# Minibinder design review: an HNH endonuclease from Planctomycetota

Target sequence: MPEPRTTGEFGCPRCFGPDPEAAWGHKLDPCGHLVDDSHFGVALFRCPDCHQMFVSIFTEFVDWIDGDDPQYWDRLPLTPAEAENLARQGEAVDLRQIEELGRDRRRLKVDYPKGSPRKCAWTAGGLAIVPGH

Starting binder sequence: HFYRRFRREREERQDDEARRRFQEVMRLARREFARYLRERGITPPSEDELEAAFERFKYTEEGDRLFHRLYERVFRQ

Predicted starting complex, target first:
Amino acid sequence: MPEPRTTGEFGCPRCFGPDPEAAWGHKLDPCGHLVDDSHFGVALFRCPDCHQMFVSIFTEFVDWIDGDDPQYWDRLPLTPAEAENLARQGEAVDLRQIEELGRDRRRLKVDYPKGSPRKCAWTAGGLAIVPGH
Amino acid sequence: HFYRRFRREREERQDDEARRRFQEVMRLARREFARYLRERGITPPSEDELEAAFERFKYTEEGDRLFHRLYERVFRQ
Repeated sequence: MPEPRTTGEFGCPRCFGPDPEAAWGHKLDPCGHLVDDSHFGVALFRCPDCHQMFVSIFTEFVDWIDGDDPQYWDRLPLTPAEAENLARQGEAVDLRQIEELGRDRRRLKVDYPKGSPRKCAWTAGGLAIVPGH
Repeated sequence: HFYRRFRREREERQDDEARRRFQEVMRLARREFARYLRERGITPPSEDELEAAFERFKYTEEGDRLFHRLYERVFRQ
């Protein structure tokens, strides 16, 4: 049976191992922002141990009523060539390209929904980028 | 401006404790801004306009001072 492009091709046991909580707790080095808006961020990161590159996508929605803003993070591993390509695009980054990269590889998804415990899981496919507000 | 650095730090520090503190700063800042508007008799007609006003405020000298003060208060607890 075909397997998705996940473990074994990306990262190390710290940044891309089987436990999503351990991966989220592993600090990555920031490598610059591609989108830097108040409620929507797209930035590059590098694992300090194995140098695996990731694109991180941050989206939030403001809650003026209770101040409990829902926030959503995705951390998608990149090959070196993909990371260099996105870095060259800079502020003109093509978000559809990032969605396409996220169609068949494992990514870390961390959700802080309003009024609920956060969720942290490895997710395969289905990356859809919606800017926050 | 201080708010831009604050926002970038939030994205760079991806941990639960930092997230709670950044959220506390934002909650306090929105409350202070709402009080600022009330004291001046300003009532935005919608949440969209309130958010737009707050977005402009974040990039003013008053906004810088507010965020700096709240950041120090929250992160030095």

All structures here are modeled, and every effect on binding is a prediction drawn from them, not a measurement.

## The three helices and the loop after helix 1

With the binder mutations D16R, E47L and E51F, predicted binding comes out far weaker than for the starting design, which is the running best. In the starting model, D16 on helix 2 forms a salt bridge with target R118 and a hydrogen bond with target Y112. On helix 3, E51 hydrogen-bonds to target H39 and W64, while E47 only grazes target W64 and I65. The variant has no reliable bound structure. Placing arginine opposite arginine is a plausible cost, but this variant cannot separate the three mutations.

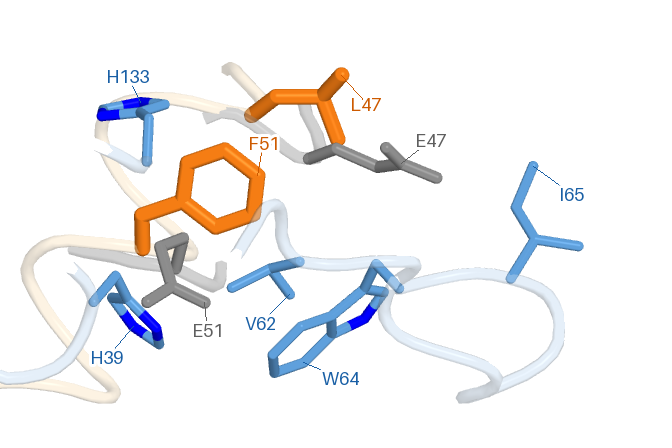
Binder E51F and E47L beside target H39, V62, W64 and I65, with old side chains in gray, new ones in orange and target residues in blue. Each close-up shows one of several predicted models, with close polar atoms joined by dashes; the description keeps to bonds found in a majority of the models.

Should R7K, R8N and Q23K be adopted, the target is expected to be held far more weakly. Binder R7 and R8, on helix 1, both pair with target D36, and R7 also hydrogen-bonds to target S38 and the backbone of D36 and D37. On helix 2, Q23 hydrogen-bonds to target D69 and Q71. The variant cannot be placed with confidence. Lysine keeps a positive charge but lacks arginine's broad array of hydrogen-bond donors, which may be part of the loss.

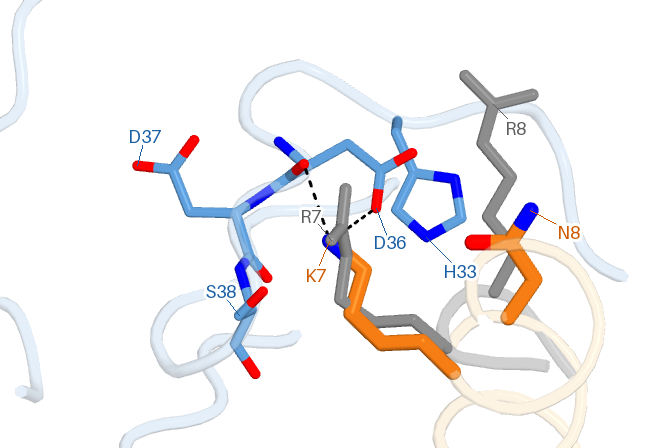
Binder R7K and R8N with target H33, D36, D37 and S38.

Looking at D15W, the predicted binding verdict is strongly unfavorable. Binder D15 lies in the loop between helices 1 and 2 and makes no consistent contact with the target, and the tryptophan variant yields no trustworthy complex. Contacts do not explain this result, although a bulky ring could disturb the loop's shape.

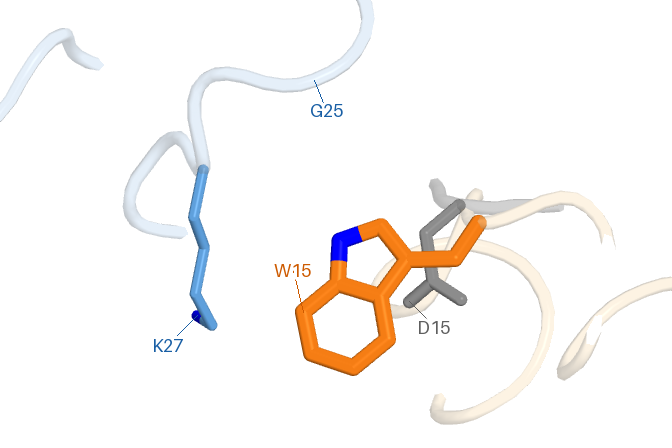
Binder D15W with target G25 and K27.

With F54Y, computed binding comes out about equal to the running best. Either ring on helix 3 rests against target W64, so the added hydroxyl brings no evident benefit. Elsewhere, binder E47 gains contact with W64, while the hydrogen bonds from binder Q23 to target D69 and from binder E51 to target H39 disappear. The mutation is not kept.

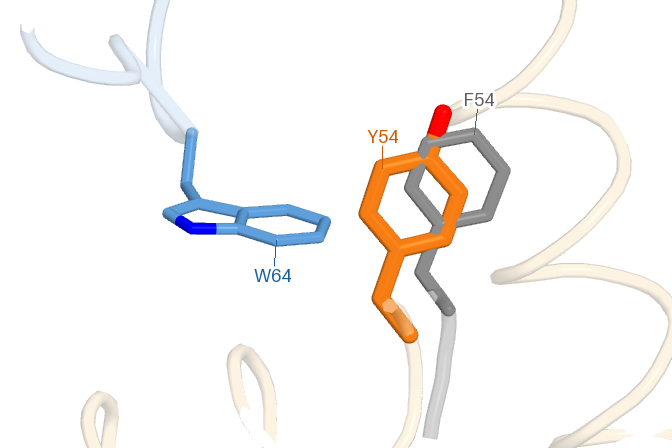
Binder F54Y with target W64.

## Charged and polar contacts of helices 1 and 2

Should D16E, R19Y and E55F be adopted, the modeled hold on the target is far weaker. In the running best, R19 on helix 2 hydrogen-bonds to target Q71 and the backbone of D69, and lies against target Y112. Binder D16 pairs with target R118, and E55 on helix 3 hydrogen-bonds to target S38. The new contacts are too uncertain to read. Lengthening an acid and replacing two charged residues with aromatics could upset any of these polar links.

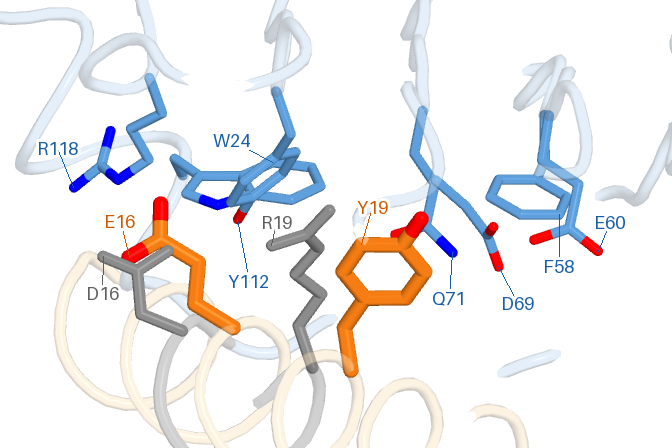
Binder R19Y and D16E, overlaid on the earlier design's pose, with target D69, Q71, Y112 and R118.

For R19L alone, the computed verdict is strongly unfavorable, and no dependable binding arrangement emerges. Leucine offers hydrophobic surface, but its side chain cannot donate arginine's hydrogen bonds to target Q71 and the D69 backbone. This isolates binder position 19 as sensitive and suggests that it needs reach and a polar tip.

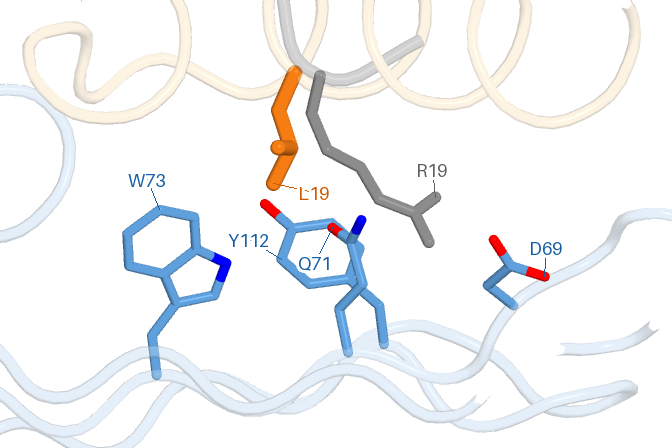
Binder R19L with target D69, Q71, W73 and Y112.

With R4K, R7Y and R30F, predicted binding comes out far weaker than for the running best. Binder R4 and R7 form salt bridges with target D36. R30, on helix 2, forms one with target D69 while lying along target V62 and W64. The variant's placement is unresolved, but the aromatic replacements cannot form salt bridges, so lost charge pairing is a likely contributor.

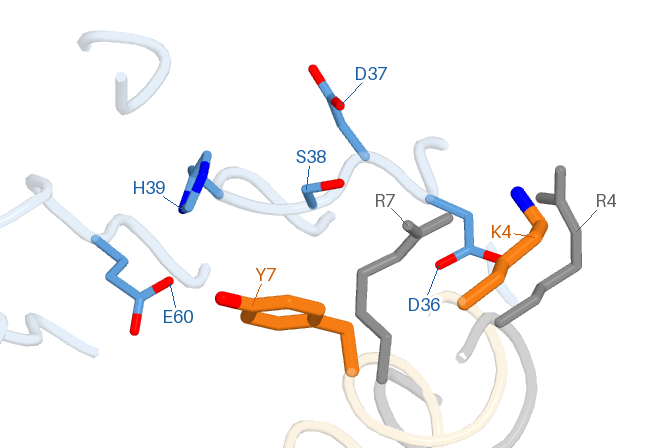
Binder R7Y and R4K with target D36, D37, S38, H39 and E60.

Should R4W, R19M and Q23D be adopted, the target is predicted to be held far more weakly. Again there is no credible complex to inspect. The mutations remove the charge that binder R4 offers target D36, along with the donors that binder R19 and Q23 offer target D69 and Q71. The new aspartate may also repel D69. Given R19L, losing that arginine might be enough by itself.

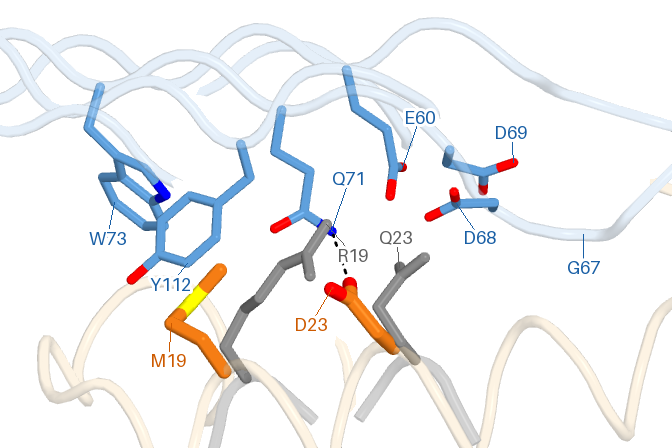
Binder Q23D and R19M with target D69, Q71, W73 and Y112.

Looking at D16R on its own, the predicted verdict is unfavorable. The salt bridge to target R118 and the hydrogen bond to target Y112 give way to two positive charges close together. Binder R19 and Q23 also lose their contacts with target D69. Charge reversal is the likely cause. The drop is smaller than when E47L and E51F accompany it, suggesting that those two together add a cost. The starting design remains the running best.

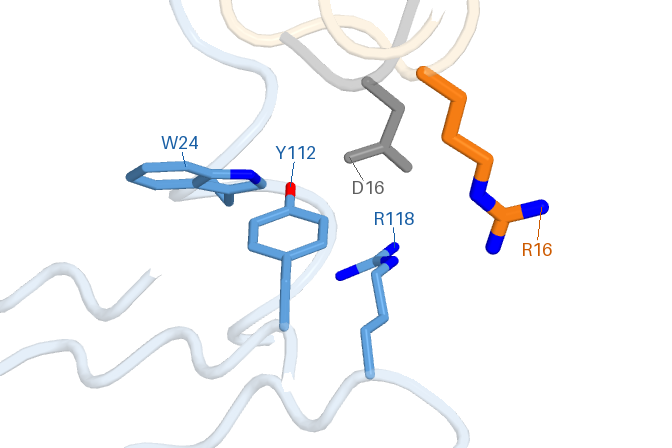
Binder D16R with target W24, Y112 and R118.

## Around target H33 and W64

With E11Q, predicted binding comes out stronger than for the running best. Binder E11, on helix 1, hydrogen-bonds to target H33 and touches target F58 and W73, but its negative charge sits close to target D36. Glutamine is similar in size and neutral, and settles against target H33 and G41. Binder Y3 and E12 gain hydrogen bonds to target S38 and H33 respectively, while binder R7 loses its bond to the target D37 backbone. Relief of repulsion probably explains the gain, and E11Q is carried forward.

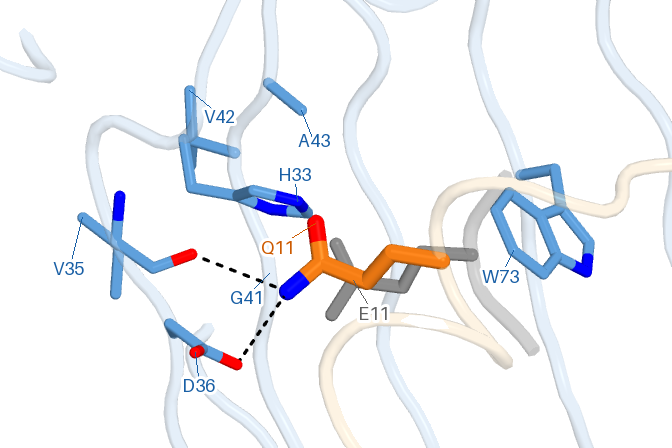
Binder E11Q with target H33, D36, G41 and W73.

Should Q11L, R30S and E47M be adopted, the expected grip on the target is far weaker. Binder L11 retains contact with target H33 and G41 and adds A43, F58 and W73, and binder M47 reaches target W64. Binder S30 still touches W64 but loses target V62 and the salt bridge to target D69. Hydrogen bonds around D69 also rearrange. The extra hydrophobic contact apparently fails to offset the losses, though no single mutation can be blamed.

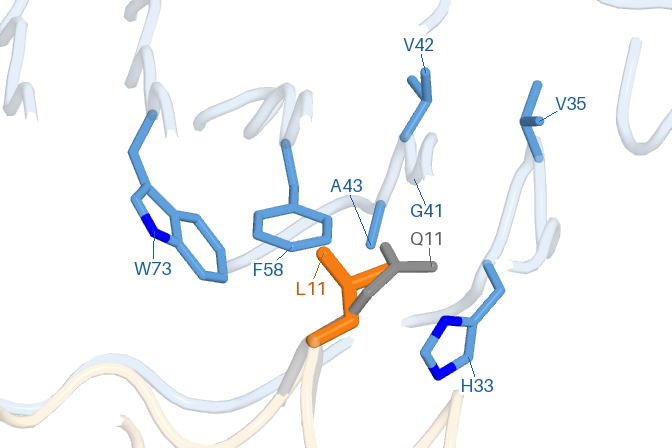
Binder Q11L with target H33, G41, A43, F58 and W73.

For E47L alone, the modeled binding verdict is neutral. Leucine on helix 3 sits against target W64, where glutamate only brushes target W64 and I65. A hydrophobic side chain suits the indole ring, but this contact seems to add little, and the running best is unchanged.

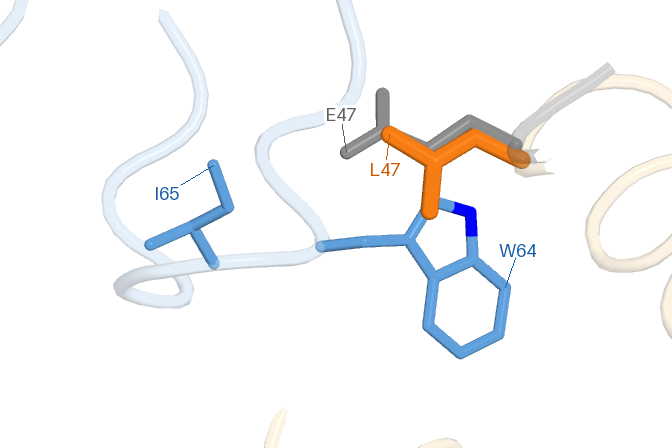
Binder E47L with target W64 and I65.

With E12V, computed binding comes out weaker than for the running best. Binder E12, at the end of helix 1, touches target P30 and H33 and hydrogen-bonds to the histidine. Valine keeps P30 and gains target F45, but loses H33. Binder Q11 also trades H33 for target F58 and the D37 backbone. The lost histidine contacts may matter, as may valine's branched shape, which suits helices poorly. The mutation is dropped.

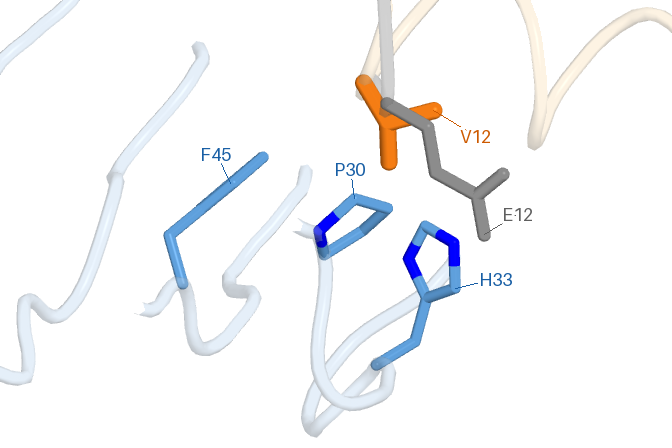
Binder E12V with target P30, H33 and F45.

## Facing target D36, E60 and D69

Should Y3K, R7Q and R10K be adopted, the target is predicted to be held more weakly. All three lie on helix 1. Binder K3 preserves the hydrogen bond to target S38, and K10 keeps the salt bridge to target E60 while losing a bond to the S38 backbone. Binder Q7 still touches S38 but gives up both the salt bridge and the backbone hydrogen bond to target D36. That makes R7Q the leading suspect, although it is not isolated.

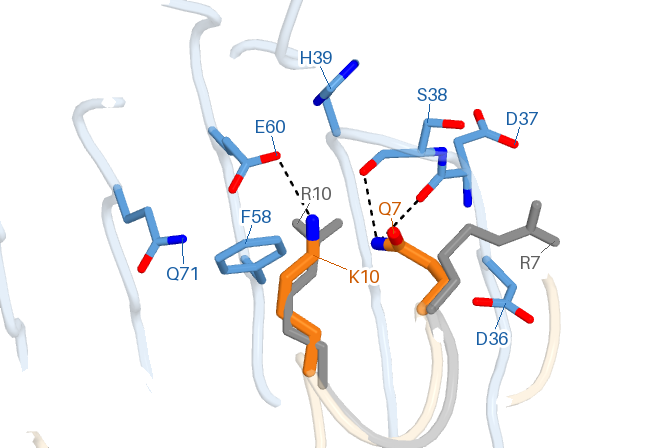
Binder R10K and R7Q with target D36, D37, S38, F58 and E60.

Looking at R10M, Q23F and R27K, the computed verdict is strongly unfavorable. Binder M10 leans on target W73 in place of arginine's salt bridge to target E60. Binder F23 touches target Q71 but cannot reproduce glutamine's hydrogen bonds to it and to target D69. On helix 2, K27 contacts target G67 as R27 does. Exchanging polar bonds for nonpolar contact probably accounts for the loss. The running best still carries only E11Q.

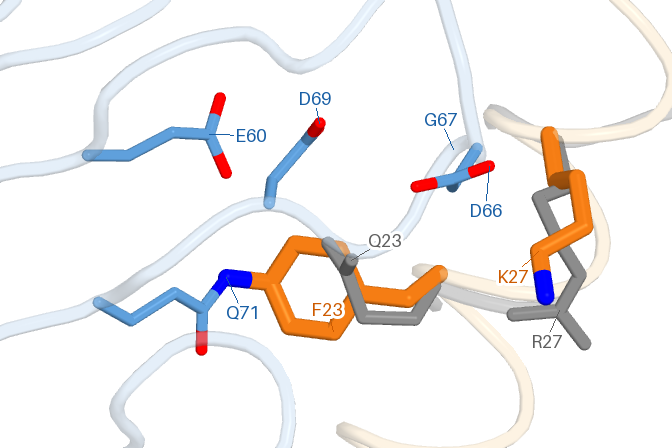
Binder Q23F and R27K with target G67, D69 and Q71.

## Helix 3 and the end of helix 1

With R13V, E47L and E51Q, predicted binding comes out stronger than for the running best. In the binder's loop, V13 skims target W24 and W73, where R13 has no lasting contact. Binder L47 meets target W64. Binder Q51 keeps a hydrogen bond to W64 and now lies against it and target V62, giving up the bond to target H39.

Helix 1 adjusts too. Binder Q11 leaves target H33 for F58 and the D37 backbone, and its own backbone bonds to target W73, while binder R10 loses target F58 and the S38 backbone. Since E47L alone is neutral, the gain probably involves R13V, E51Q or the combination. All three are carried forward.

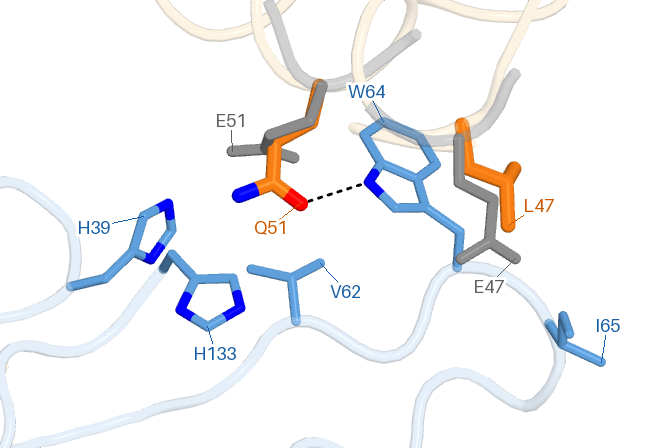
Binder E51Q and E47L with target H39, V62, W64 and I65.

Should E12A be adopted, the target is expected to be held more tightly. In the running best, binder E12 touches target P30, H33 and F45, whereas alanine touches only F45. Nearby, binder Q11 gains a hydrogen bond to the target S38 backbone, and binder V13 settles onto target W73. Binder Q14 gains a bond to the target W24 backbone and loses one to target R75.

A small, helix-favoring residue may let this segment seat more closely than valine allows. The comparison is imperfect, because here the replaced glutamate no longer hydrogen-bonds to target H33. E12A is kept.

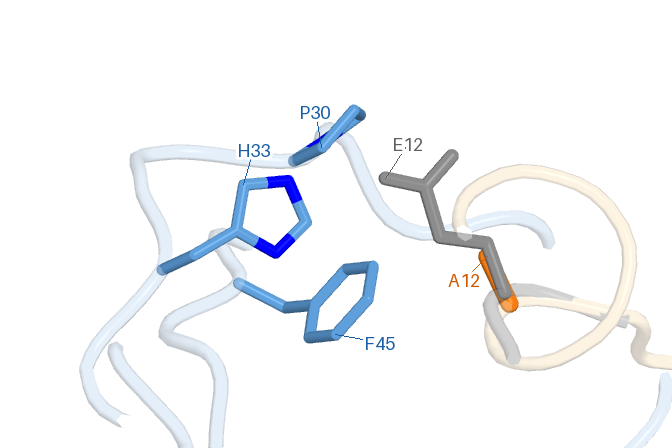
Binder E12A with target P30, H33 and F45.

## The interface as a whole

The best design overall carries E11Q, E12A, R13V, E47L and E51Q. Its interface is modeled with confidence, and its predicted binding is far stronger than that of the starting design.

Final binder sequence: HFYRRFRRERQAVQDDEARRRFQEVMRLARREFARYLRERGITPPSLDELQAAFERFKYTEEGDRLFHRLYERVFRQ

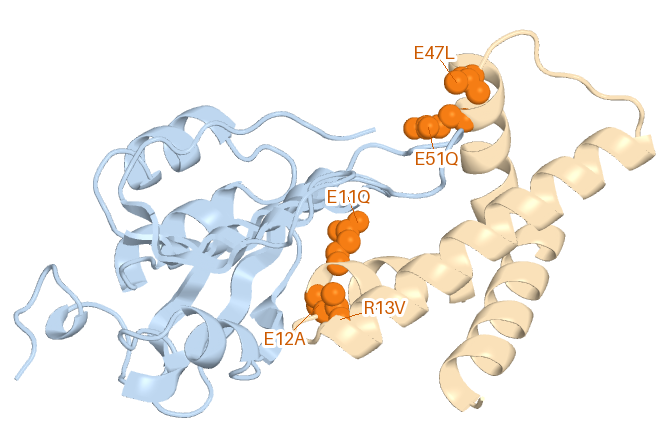
The whole final complex, with the target in pale blue, the binder in pale orange and side chains that differ from the start as orange spheres.

The predictions favor a binder that complements the target's charges. Binder R7 and R8 face target D36, binder R10 faces target E60, binder R30 faces target D69, and binder D16 faces target R118. Hydrogen-bond donors belong at binder positions 19 and 23, beside target Q71 and D69. Single mutations support keeping D16 and R19, while the case for the others rests on contacts and combined mutations.

At the end of helix 1, the models favor neutral, polar glutamine at position 11 and small alanine at 12. Valine at 13 is compatible with the neighboring target W73. On helix 3, binder L47, L50 and F54 surround target W64, and binder Q51 supplies both packing and a hydrogen bond. Neither E47L nor F54Y improves predicted binding alone.

The predictions argue against like charges near target D36 or R118, valine at binder position 12 and tryptophan at binder position 15. They also discourage exchanging the interface arginines for hydrophobic residues: added nonpolar contact is best sought where the salt bridges and the hydrogen bonds of helix 2 can stay in place.